Target, a PAS domain-containing protein from an Actinomycetes bacterium: MTNLARLTADSAPGRAAERDDPTHFCTHCGSLFDPSEVNGERPQRRRVCAECGLGVILTCAKTTLDSEGAVFLVVTSDLRISAASEEAERFFRIPEGLYGRPLLSVVTSPDGVGDLARHVVRAASGSRQTVTMPVEAASSRLPAGAIAARIGGCASPPAALLVIETARA

Starting antibody Fv: VH: QVQLQESGPGLVKPSETLSLTCTVSGGSISEEGLFWTWIRQSPGKGLEWIGHINHNGITDYNPSLKSRLTISIDTSKTQFSLKLSSVTAADTAIYYCVRWDVDYAFDIWGQGTMVTVSS VL: DIQMTQSPSSLSASVGDRVTITCQASQDVYYLLNWYQQKPGKAPKLLIYDAKKLHTGVPSRFSGSGSGTDFTFTISSLQPEDIATYFCQHGPPNPAAFGGGTKVEIK

Folding the sequences together gives this model.
């Protein structure tokens, strides 16, 4: 009852007044693409990133991901990392890479791993809300500092997108 | 209060399709953060998660059953369903429909329905 | 895949006894572990979620503890109505993994 943010962006003007405005992004390099560039010329089977050639193109709300080259993780409802941006690989520095790892082996939260897990599962299940919460790298090797994650849904296929905000939350 | 009730045939012939429906009453099937789940229980395998669907139609299936399994939701009838094709005696079990609440766990269970696969 | 191992598989105790059941995960599951009670002929019922939080309406004699791979479920003073099989379960909901159960009986 309390979640009234389930909106569609394909409606009449004014209903999606920038709050649910979609963006397309590459799961590898983090390049952002205008919806008109993707919808008009890119069939679903050709969803490989034109900029780097390595990632696939997913969709999320601009409120979740609003900058190029971000540190982010794509996480499925089973709490496993299904993709990570190249900047996320540099940030976490896991030797074997982030793909396929349990999220909670890489990221924890001082607010509790249960709450982190719940926000991720909601986002992967189609929630239109973007939630920000404090997070920590699970390894103590990263520099001290305030770290937050913006957590929102992404689509085709459904998953959660965790965008790591460093230092300037 | 939310209640879940399984319905469907209790006897299914080998090689045919097991089909069950869960009716949800006393609440909405369309709430965010709820996963409408099938779990079965047998003496040989205990409790086994089959799969689930949410109100957006997003499904996840047990990999061992995925090739034979379809879970569907009908929000207008407040129902979700299970179809398991090509059944064998190994599919004989009590089938439960269950709600997973992301804030809790499997918090509401149907009473279960016995399904026997036999000639 | 995460496997949940419960012990013991069965136990007998007297009314008023403290009963302890353990659950061991094959991998770190943090606090994402739940406990259920199944009375004979009935569906399971959620007792404890997130390792230690009591679900609504659950008597305080039930408790849970642990994190990571080792979890404990306790009935502080066994009552006749506590005859049941108890299951642990690891979330998230995909895939759900259940322990094999512990059957609790009264001597």
């Amino acid at each position: 009852m309390t979640n009234l943010a389930r909106l569609t962006a394909d409606s009449a003007p004014g209903r999606a007044a920038e709050r649910d405005d979609p963006t397309h992004f590459c799961t590898h390099c983090g390049s952002l693409f205008d919806p008109s560039e993707v919808n008009g010329e890119r069939p679903q089977r050709r969803r490989v990133c034109a900029e780097c050639g390595l990632g696939v193109i997913l969709t999320c709300a601009k409120t979740t991901l609003d900058s190029e080259g971000a540190v982010f993780l794509v996480v499925t409802s089973d709490l496993r990392i299904s993709a990570a941006s190249e900047e996320a690989e540099r940030f976490f520095r896991i030797p074997e890479g982030l793909y396929g790892r349990p999220l909670l082996s890489v990221v924890t939260s001082p607010d509790g791993v249960g709450d982190l897990a719940r926000h991720v599962v909601r986002a992967a299940s189609g929630s239109r809300q973007t939630v920000t919460m404090p997070v920590e790298a699970a390894s103590s090797r990263l520099p001290a500092g305030a770290i937050a994650a913006r957590i929102g849904g992404c689509a085709s296929p459904p998953a959660a997108l965790l965008v790591i905000e460093t230092a300037r939350a | 209060q939310v209640q879940l009730q399984e319905s469907g045939p209790g006897l299914v012939k080998p090689s045919e399709t097991l089909s069950l429906t869960c009716t949800v009453s006393g609440g909405s099937i369309s709430e965010e953060g709820l996963f409408w789940t099938w779990i079965r229980q047998s003496p040989g395998k205990g409790l086994e998660w089959i799969g689930h669907i949410n109100h957006n139609g997003i499904t996840d299936y047990n990999p061992s059953l995925k090739s034979r399994l379809t879970i569907s939701i009908d929000t207008s009838k407040t129902q979700f369903s299970l179809k398991l094709s090509s059944v064998t005696a190994a599919d004989t079990a009590i089938y439960y429909c269950v709600r997973w609440d992301v804030d809790y766990a499997f918090d509401i269970w149907g009473q279960g329905t016995m399904v026997t696969v036999s000639s | 895949d995460i496997q949940m191992t419960q012990s013991p598989s069965s136990l007998s105790a007297s009314v008023g006894d403290r009963v302890t059941i353990t659950c061991q995960a094959s991998q770190d599951v943090y606090y994402l572990l739940n406990w259920y009670q199944q009375k004979p002929g009935k569906a399971p019922k959620l007792l404890i979620y997130d390792a230690k939080k009591l679900h609504t309406g659950v008597p305080s004699r039930f408790s849970g503890s642990g994190s990571g791979t080792d979890f404990t479920f306790t009935i502080s003073s066994l009552q006749p109505e506590d005859i049941a099989t108890y299951f642990c379960q690891h979330g998230p909901p995909n895939p759900a993994a259940f322990g094999g159960g512990t059957k609790v009986e009264i001597k």

The site centred on a helical stretch of the target, Val113 to Ser125, flanked by Ser77 to Arg80, Leu104, Ser127 and Pro158. Numbering is sequential along each chain, and antibody residues are marked heavy-chain or light-chain. All structures and binding changes were computed, and none was measured.

## Mutant 1

Light-chain Tyr30Arg/Pro92Arg was expected to be a much weaker binder than the parent, the best design so far. In the parent, these positions lay against target Leu104 and Asp78/Leu79, respectively. The mutant could not be placed reliably, perhaps because charged arginines suited those leucines poorly.

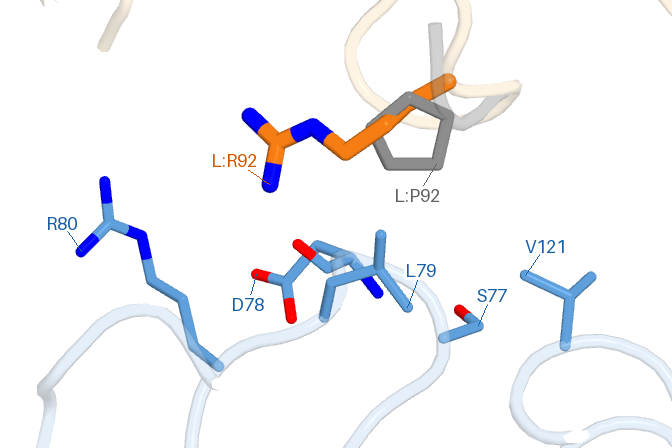
Light-chain Pro92Arg on the parent's pose near target Asp78, Leu79 and Arg80, with the old side chain gray, the new orange and the target blue. Only one of the repeated predictions is pictured each time, with dashes for its possible hydrogen bonds; the text follows the consensus of the predictions, so the two can differ.

## Mutant 2

Heavy-chain Glu32Asp/Phe35Glu was also expected to bind far more weakly. In CDR-H1, the glutamate had hydrogen-bonded to target Ser127, and the phenylalanine had covered target Val121 and Ser125. No dependable pose emerged; burying a carboxylate against valine may have been costly.

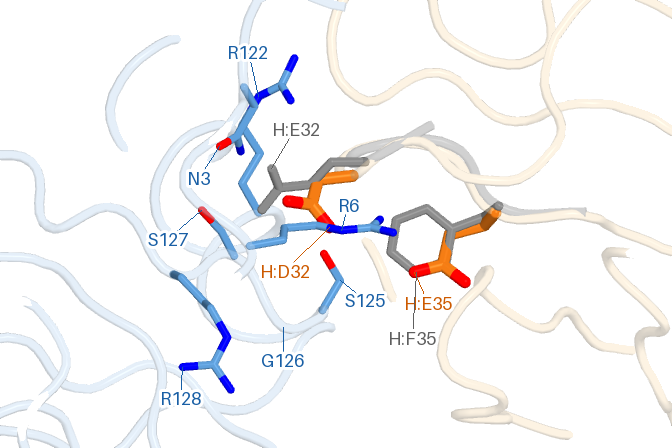
Heavy-chain Glu32Asp/Phe35Glu on the parent's pose near target Arg122, Ser125 and Ser127.

## Mutant 3

With heavy-chain Glu31Arg/Val102Thr, a much weaker binder was predicted. The glutamate had no steady contact, whereas the CDR-H3 valine rested on target Arg118, Val121 and Arg122. Added polarity or positive charge could have been responsible, but the mutant's pose was too uncertain to tell.

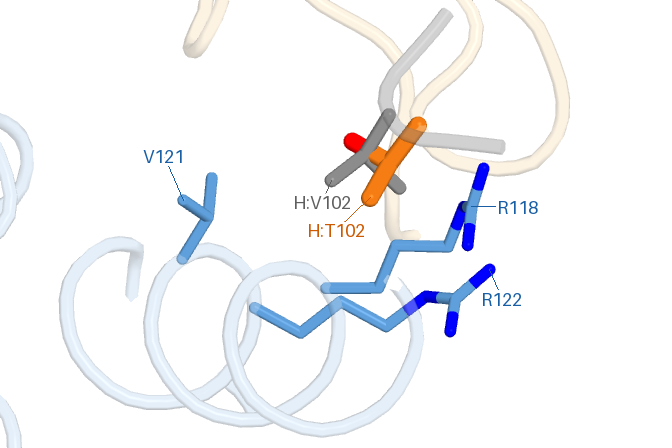
Heavy-chain Val102Thr with target Arg118, Val121 and Arg122.

## Mutant 4

Heavy-chain Asn56Trp with light-chain Pro95Asn was expected to bind much more weakly. The CDR-H2 asparagine had hydrogen-bonded to the backbone of target Ser125, while the proline only grazed target Asp78. No credible pose formed, possibly because tryptophan could not replace a compact amide.

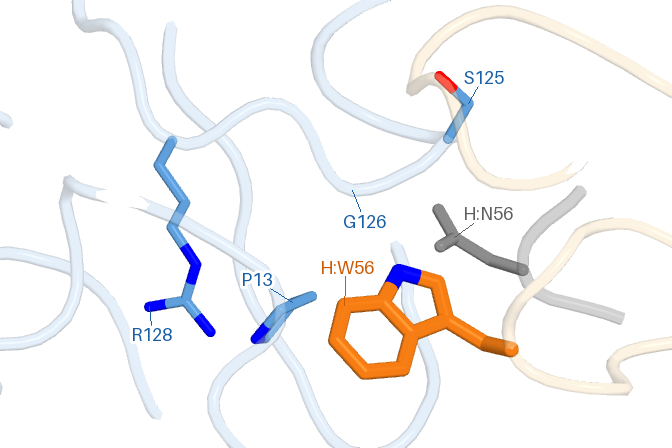
Heavy-chain Asn56Trp near target Ser125, Gly126 and Arg128.

## Mutant 5

Heavy-chain Asp103Asn with light-chain Asp50Glu was expected to be a stronger binder and became the parent. Heavy-chain Asn103 gave up the salt bridge to target Arg122, light-chain Glu50 kept the one to target Arg118, and light-chain Gln27 gained a hydrogen bond to target Arg80. The longer glutamate may have reached its partner more comfortably, though neither edit was tested alone.

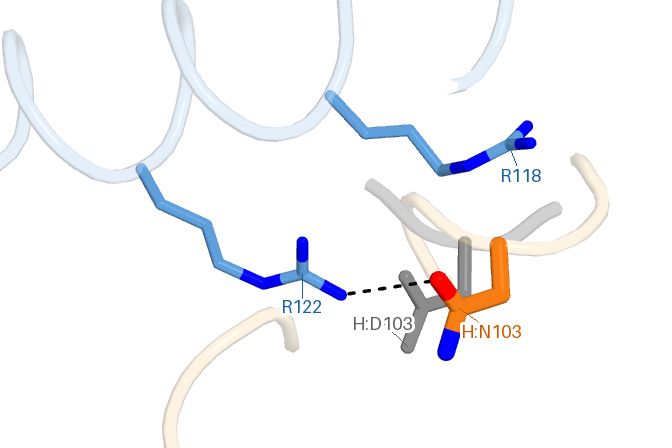
Heavy-chain Asp103Asn beside target Arg118 and Arg122.

## Mutant 6

Heavy-chain Glu32Asp/Asn103Asp left predicted binding about unchanged, and the parent stayed. The restored aspartate formed salt bridges with target Arg118 and Arg122, but the shorter heavy-chain Asp32 lost the hydrogen bond to target Ser127. Gain and loss may have cancelled.

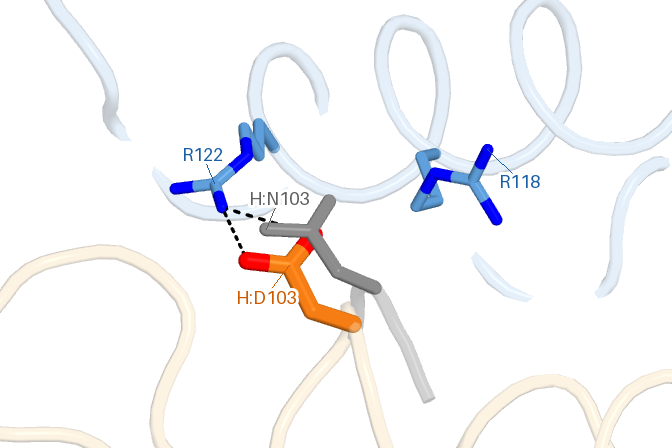
Heavy-chain Asn103Asp beside target Arg118 and Arg122.

## Mutant 7

A much weaker binder was expected from heavy-chain Asn56Arg with light-chain Gln27Gly/Tyr31Phe. The two amides had hydrogen-bonded to the target's Gly126 backbone and Arg80, respectively; the tyrosine had only brushed target Val113. Losing those amides plausibly explained why no reliable pose was found.

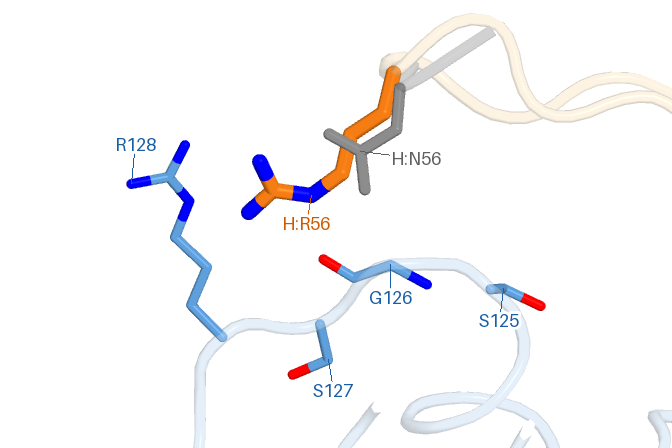
Heavy-chain Asn56Arg on the parent's pose near target Ser125, Gly126 and Arg128.

## Mutant 8

Heavy-chain Phe35Asp/Ile58Pro with light-chain Tyr31Phe was predicted to bind far more weakly. The heavy-chain edits replaced two hydrophobic side chains that had together covered target Val121, Ser125 and Pro158. The new pose was uncertain; lost packing or a proline-distorted CDR-H2 might have contributed.

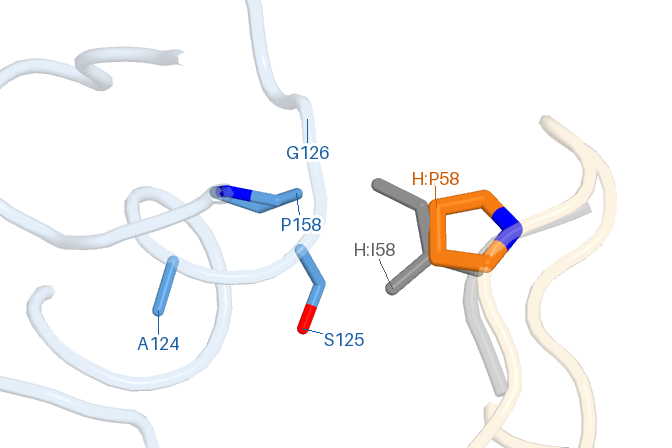
Heavy-chain Ile58Pro on the parent's pose near target Ser125 and Pro158.

## Mutant 9

Heavy-chain Phe35Val with light-chain Asn94Tyr was expected to be a far weaker binder, and could not be positioned convincingly. Valine stayed hydrophobic but perhaps lacked the ring's reach to target Val121 and Ser125. Tyrosine added bulk where asparagine had just skimmed target Ser77 and Asp78.

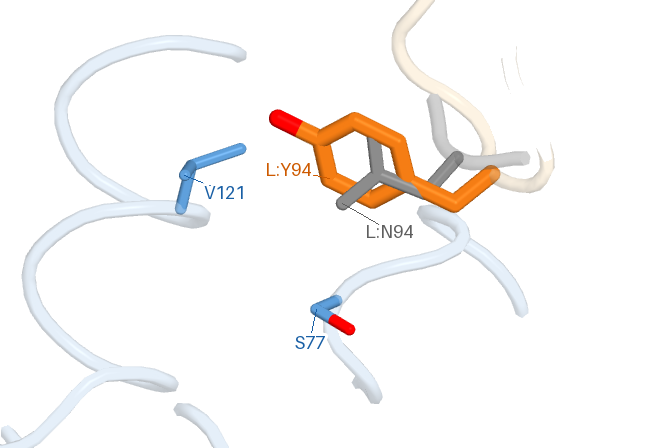
Light-chain Asn94Tyr on the parent's pose near target Ser77 and Val121.

## Mutant 10

Heavy-chain His55Glu/Asn103Asp/Tyr104Ser was expected to bind more strongly and was carried forward. Where asparagine had scarcely reached target Arg118 and Arg122, aspartate formed salt bridges with both, this time with heavy-chain Glu32 retained. That was a plausible source of the gain. The other two positions had no steady contact before or after, although indirect effects remained possible.

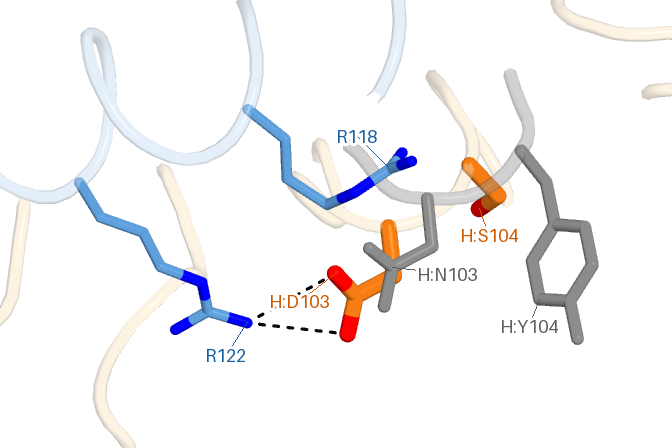
Heavy-chain Asn103Asp/Tyr104Ser with target Arg118 and Arg122.

## Mutant 11

Heavy-chain Glu31Asp/Leu34Val gave a weaker predicted binder. Neither position touched the target steadily in either design, so contacts did not explain the loss. The shorter side chains may have altered the shape of CDR-H1.

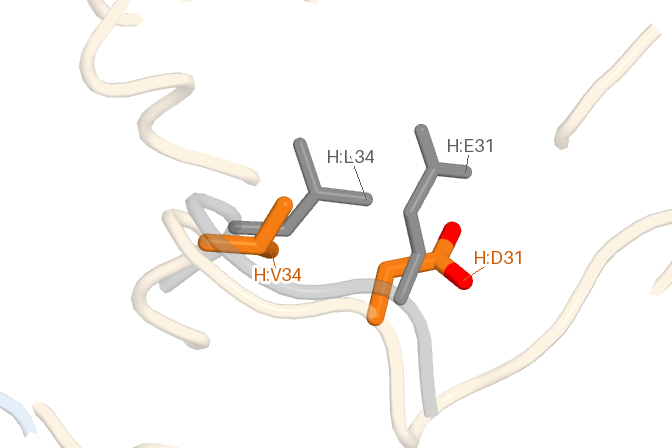
Heavy-chain Glu31Asp/Leu34Val, with no target residue close enough to draw.

## Mutant 12

Heavy-chain Phe35Tyr/Asp103Ile was expected to be a much weaker binder. Isoleucine could not keep the salt bridges to target Arg118 and Arg122, and tyrosine added a hydroxyl to the ring that had covered target Val121. No trustworthy pose resulted, and either edit could have been responsible.

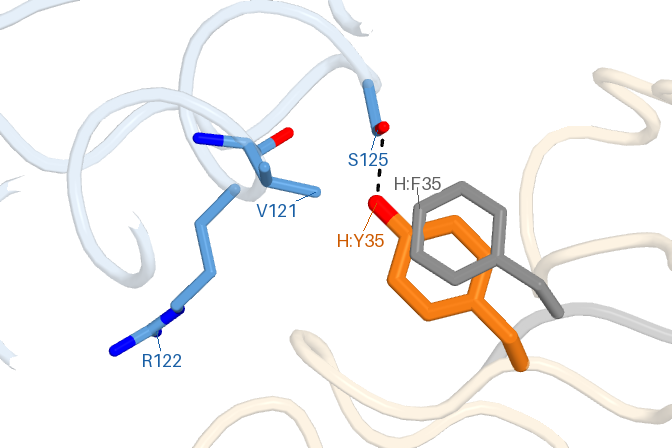
Heavy-chain Phe35Tyr near target Val121, Arg122 and Ser125.

## Mutant 13

For light-chain Pro93Ala/Asn94Ser, a stronger binder was expected, and it became the parent. The pose shifted: the CDR-L3 alanine lay on target Asp78 and Leu79, whereas proline had met target Val121. Serine replaced asparagine's hydrogen bond to target Ser77 with one between backbones.

Heavy-chain Trp100 now reached target Val121. Light-chain Tyr30 gained packing on target Val113 and moved its hydrogen bond from the target's Ser105 backbone to that of Leu104. Light-chain Lys53 was no longer close to like-charged target Arg118, while heavy-chain Glu32 lost packing on target Ser127. Smaller residues may have let the loop settle closer.

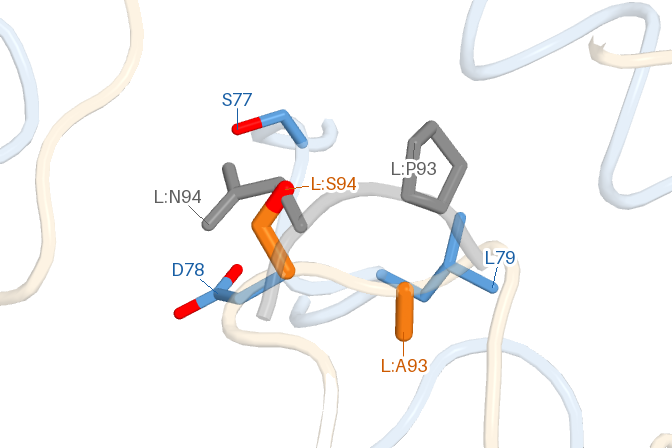
Light-chain Pro93Ala/Asn94Ser near target Ser77, Asp78 and Leu79, with the parent laid onto the new pose.

## Mutant 14

Heavy-chain Val102Gln/Asp103Gln was predicted to be a far weaker binder. The pose moved, and the valine's packing on target Arg118, Val121 and Arg122 vanished, along with both of the aspartate's salt bridges. New contacts, including a backbone hydrogen bond from heavy-chain Gln102 to target Arg118, apparently could not compensate.

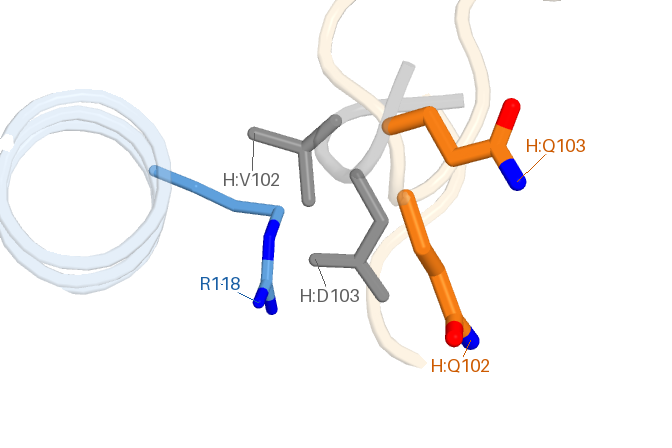
Heavy-chain Val102Gln/Asp103Gln near target Arg118, with the parent laid onto the new pose.

## Mutant 15

Heavy-chain Gly57Asn/Val102Thr was expected to bind more weakly. Threonine hydrogen-bonded to target Arg122 and, through its backbone, to target Arg118, but no longer packed against target Val121. Asparagine lost glycine's faint contact with target Gly14, and light-chain Tyr30 and Tyr31 lost interactions with target Val113. Nonpolar fit seemed to matter more than added hydrogen bonds.

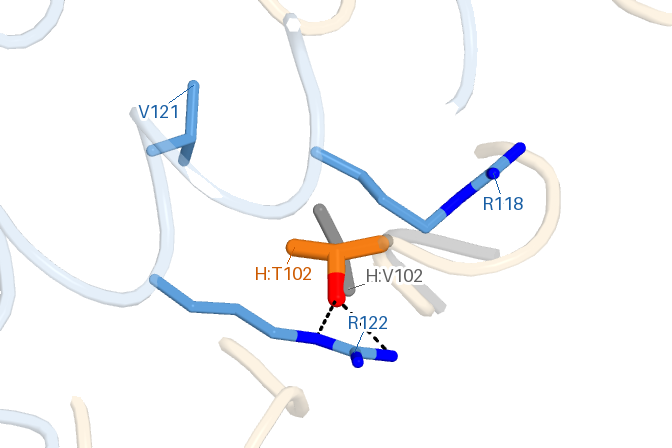
Heavy-chain Val102Thr with target Arg118, Val121 and Arg122.

## Mutant 16

Heavy-chain Gly57Tyr/Ile58Tyr/Val102Tyr was expected to be a much weaker binder. The first tyrosine found no steady partner, the second added contact with target Gly126, and the third reached the target's His119 backbone but missed its Val121. Heavy-chain Trp100 also left target Val121, heavy-chain Asp103 lost its bridge to target Arg118, and heavy-chain Asn56 its bond to target Ser125. The rings probably displaced their neighbours.

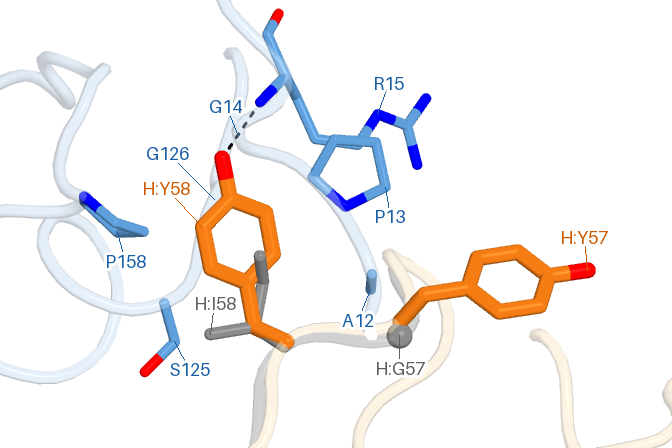
Heavy-chain Gly57Tyr/Ile58Tyr near target Gly14, Ser125, Gly126 and Pro158.

## Mutant 17

With heavy-chain Gly33Tyr and light-chain Pro92Tyr, far weaker binding was expected. The glycine had grazed target Arg122, and the proline had sat against target Ala117 and Val121. No reliable pose remained, suggesting that at least one position could not accommodate a large side chain.

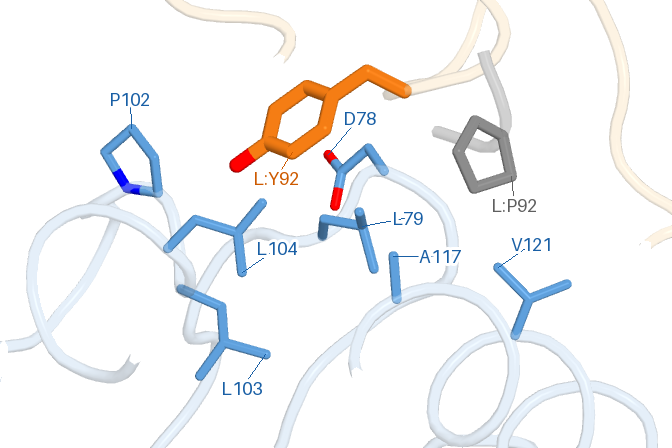
Light-chain Pro92Tyr on the parent's pose near target Leu79, Ala117 and Val121.

## The resulting design

Mutant 13 was the best overall: VH: QVQLQESGPGLVKPSETLSLTCTVSGGSISEEGLFWTWIRQSPGKGLEWIGHINENGITDYNPSLKSRLTISIDTSKTQFSLKLSSVTAADTAIYYCVRWDVDSAFDIWGQGTMVTVSS VL: DIQMTQSPSSLSASVGDRVTITCQASQDVYYLLNWYQQKPGKAPKLLIYEAKKLHTGVPSRFSGSGSGTDFTFTISSLQPEDIATYFCQHGPASPAAFGGGTKVEIK

It carried heavy-chain His55Glu/Tyr104Ser and light-chain Asp50Glu/Pro93Ala/Asn94Ser. It was expected to be a much stronger binder than the start, with a confidently modelled interface that also included a salt bridge from heavy-chain framework Lys66 to target Asp10.

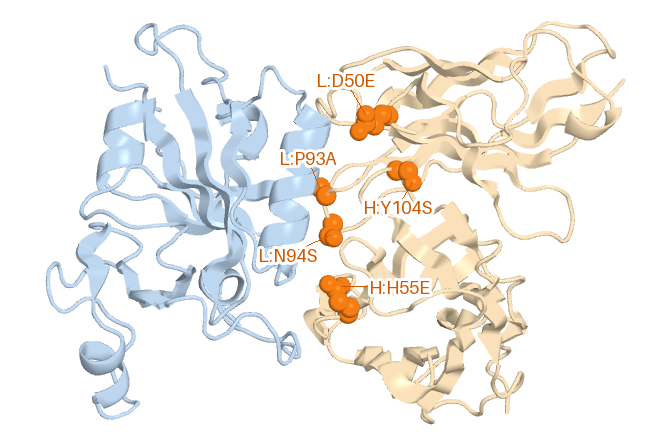
The final complex, target pale blue and antibody pale orange, with changed side chains as orange spheres.

## What the target wanted

The predictions favored nonpolar cover for target Val121, supplied by heavy-chain Phe35, Trp100 and Val102 and light-chain Pro92. Beside it, they favored acids: heavy-chain Asp103 for target Arg118 and Arg122, and light-chain Glu50 for target Arg118.

Around target Ser125 to Ser127, the favored design kept hydrogen bonds from heavy-chain Glu32, Asn54 and Asn56, with heavy-chain Ile58 packed against target Pro158. On the other flank, light-chain Tyr30 and Tyr31 covered target Val113, and small light-chain Ala93 and Ser94 fitted target Ser77 to Leu79.

Because edits always came in groups, individual effects remained inferences. Still, the predictions argued against replacing heavy-chain Phe35, making heavy-chain Val102 polar or larger, and putting bulky side chains at heavy-chain Asn56 or light-chain Pro92.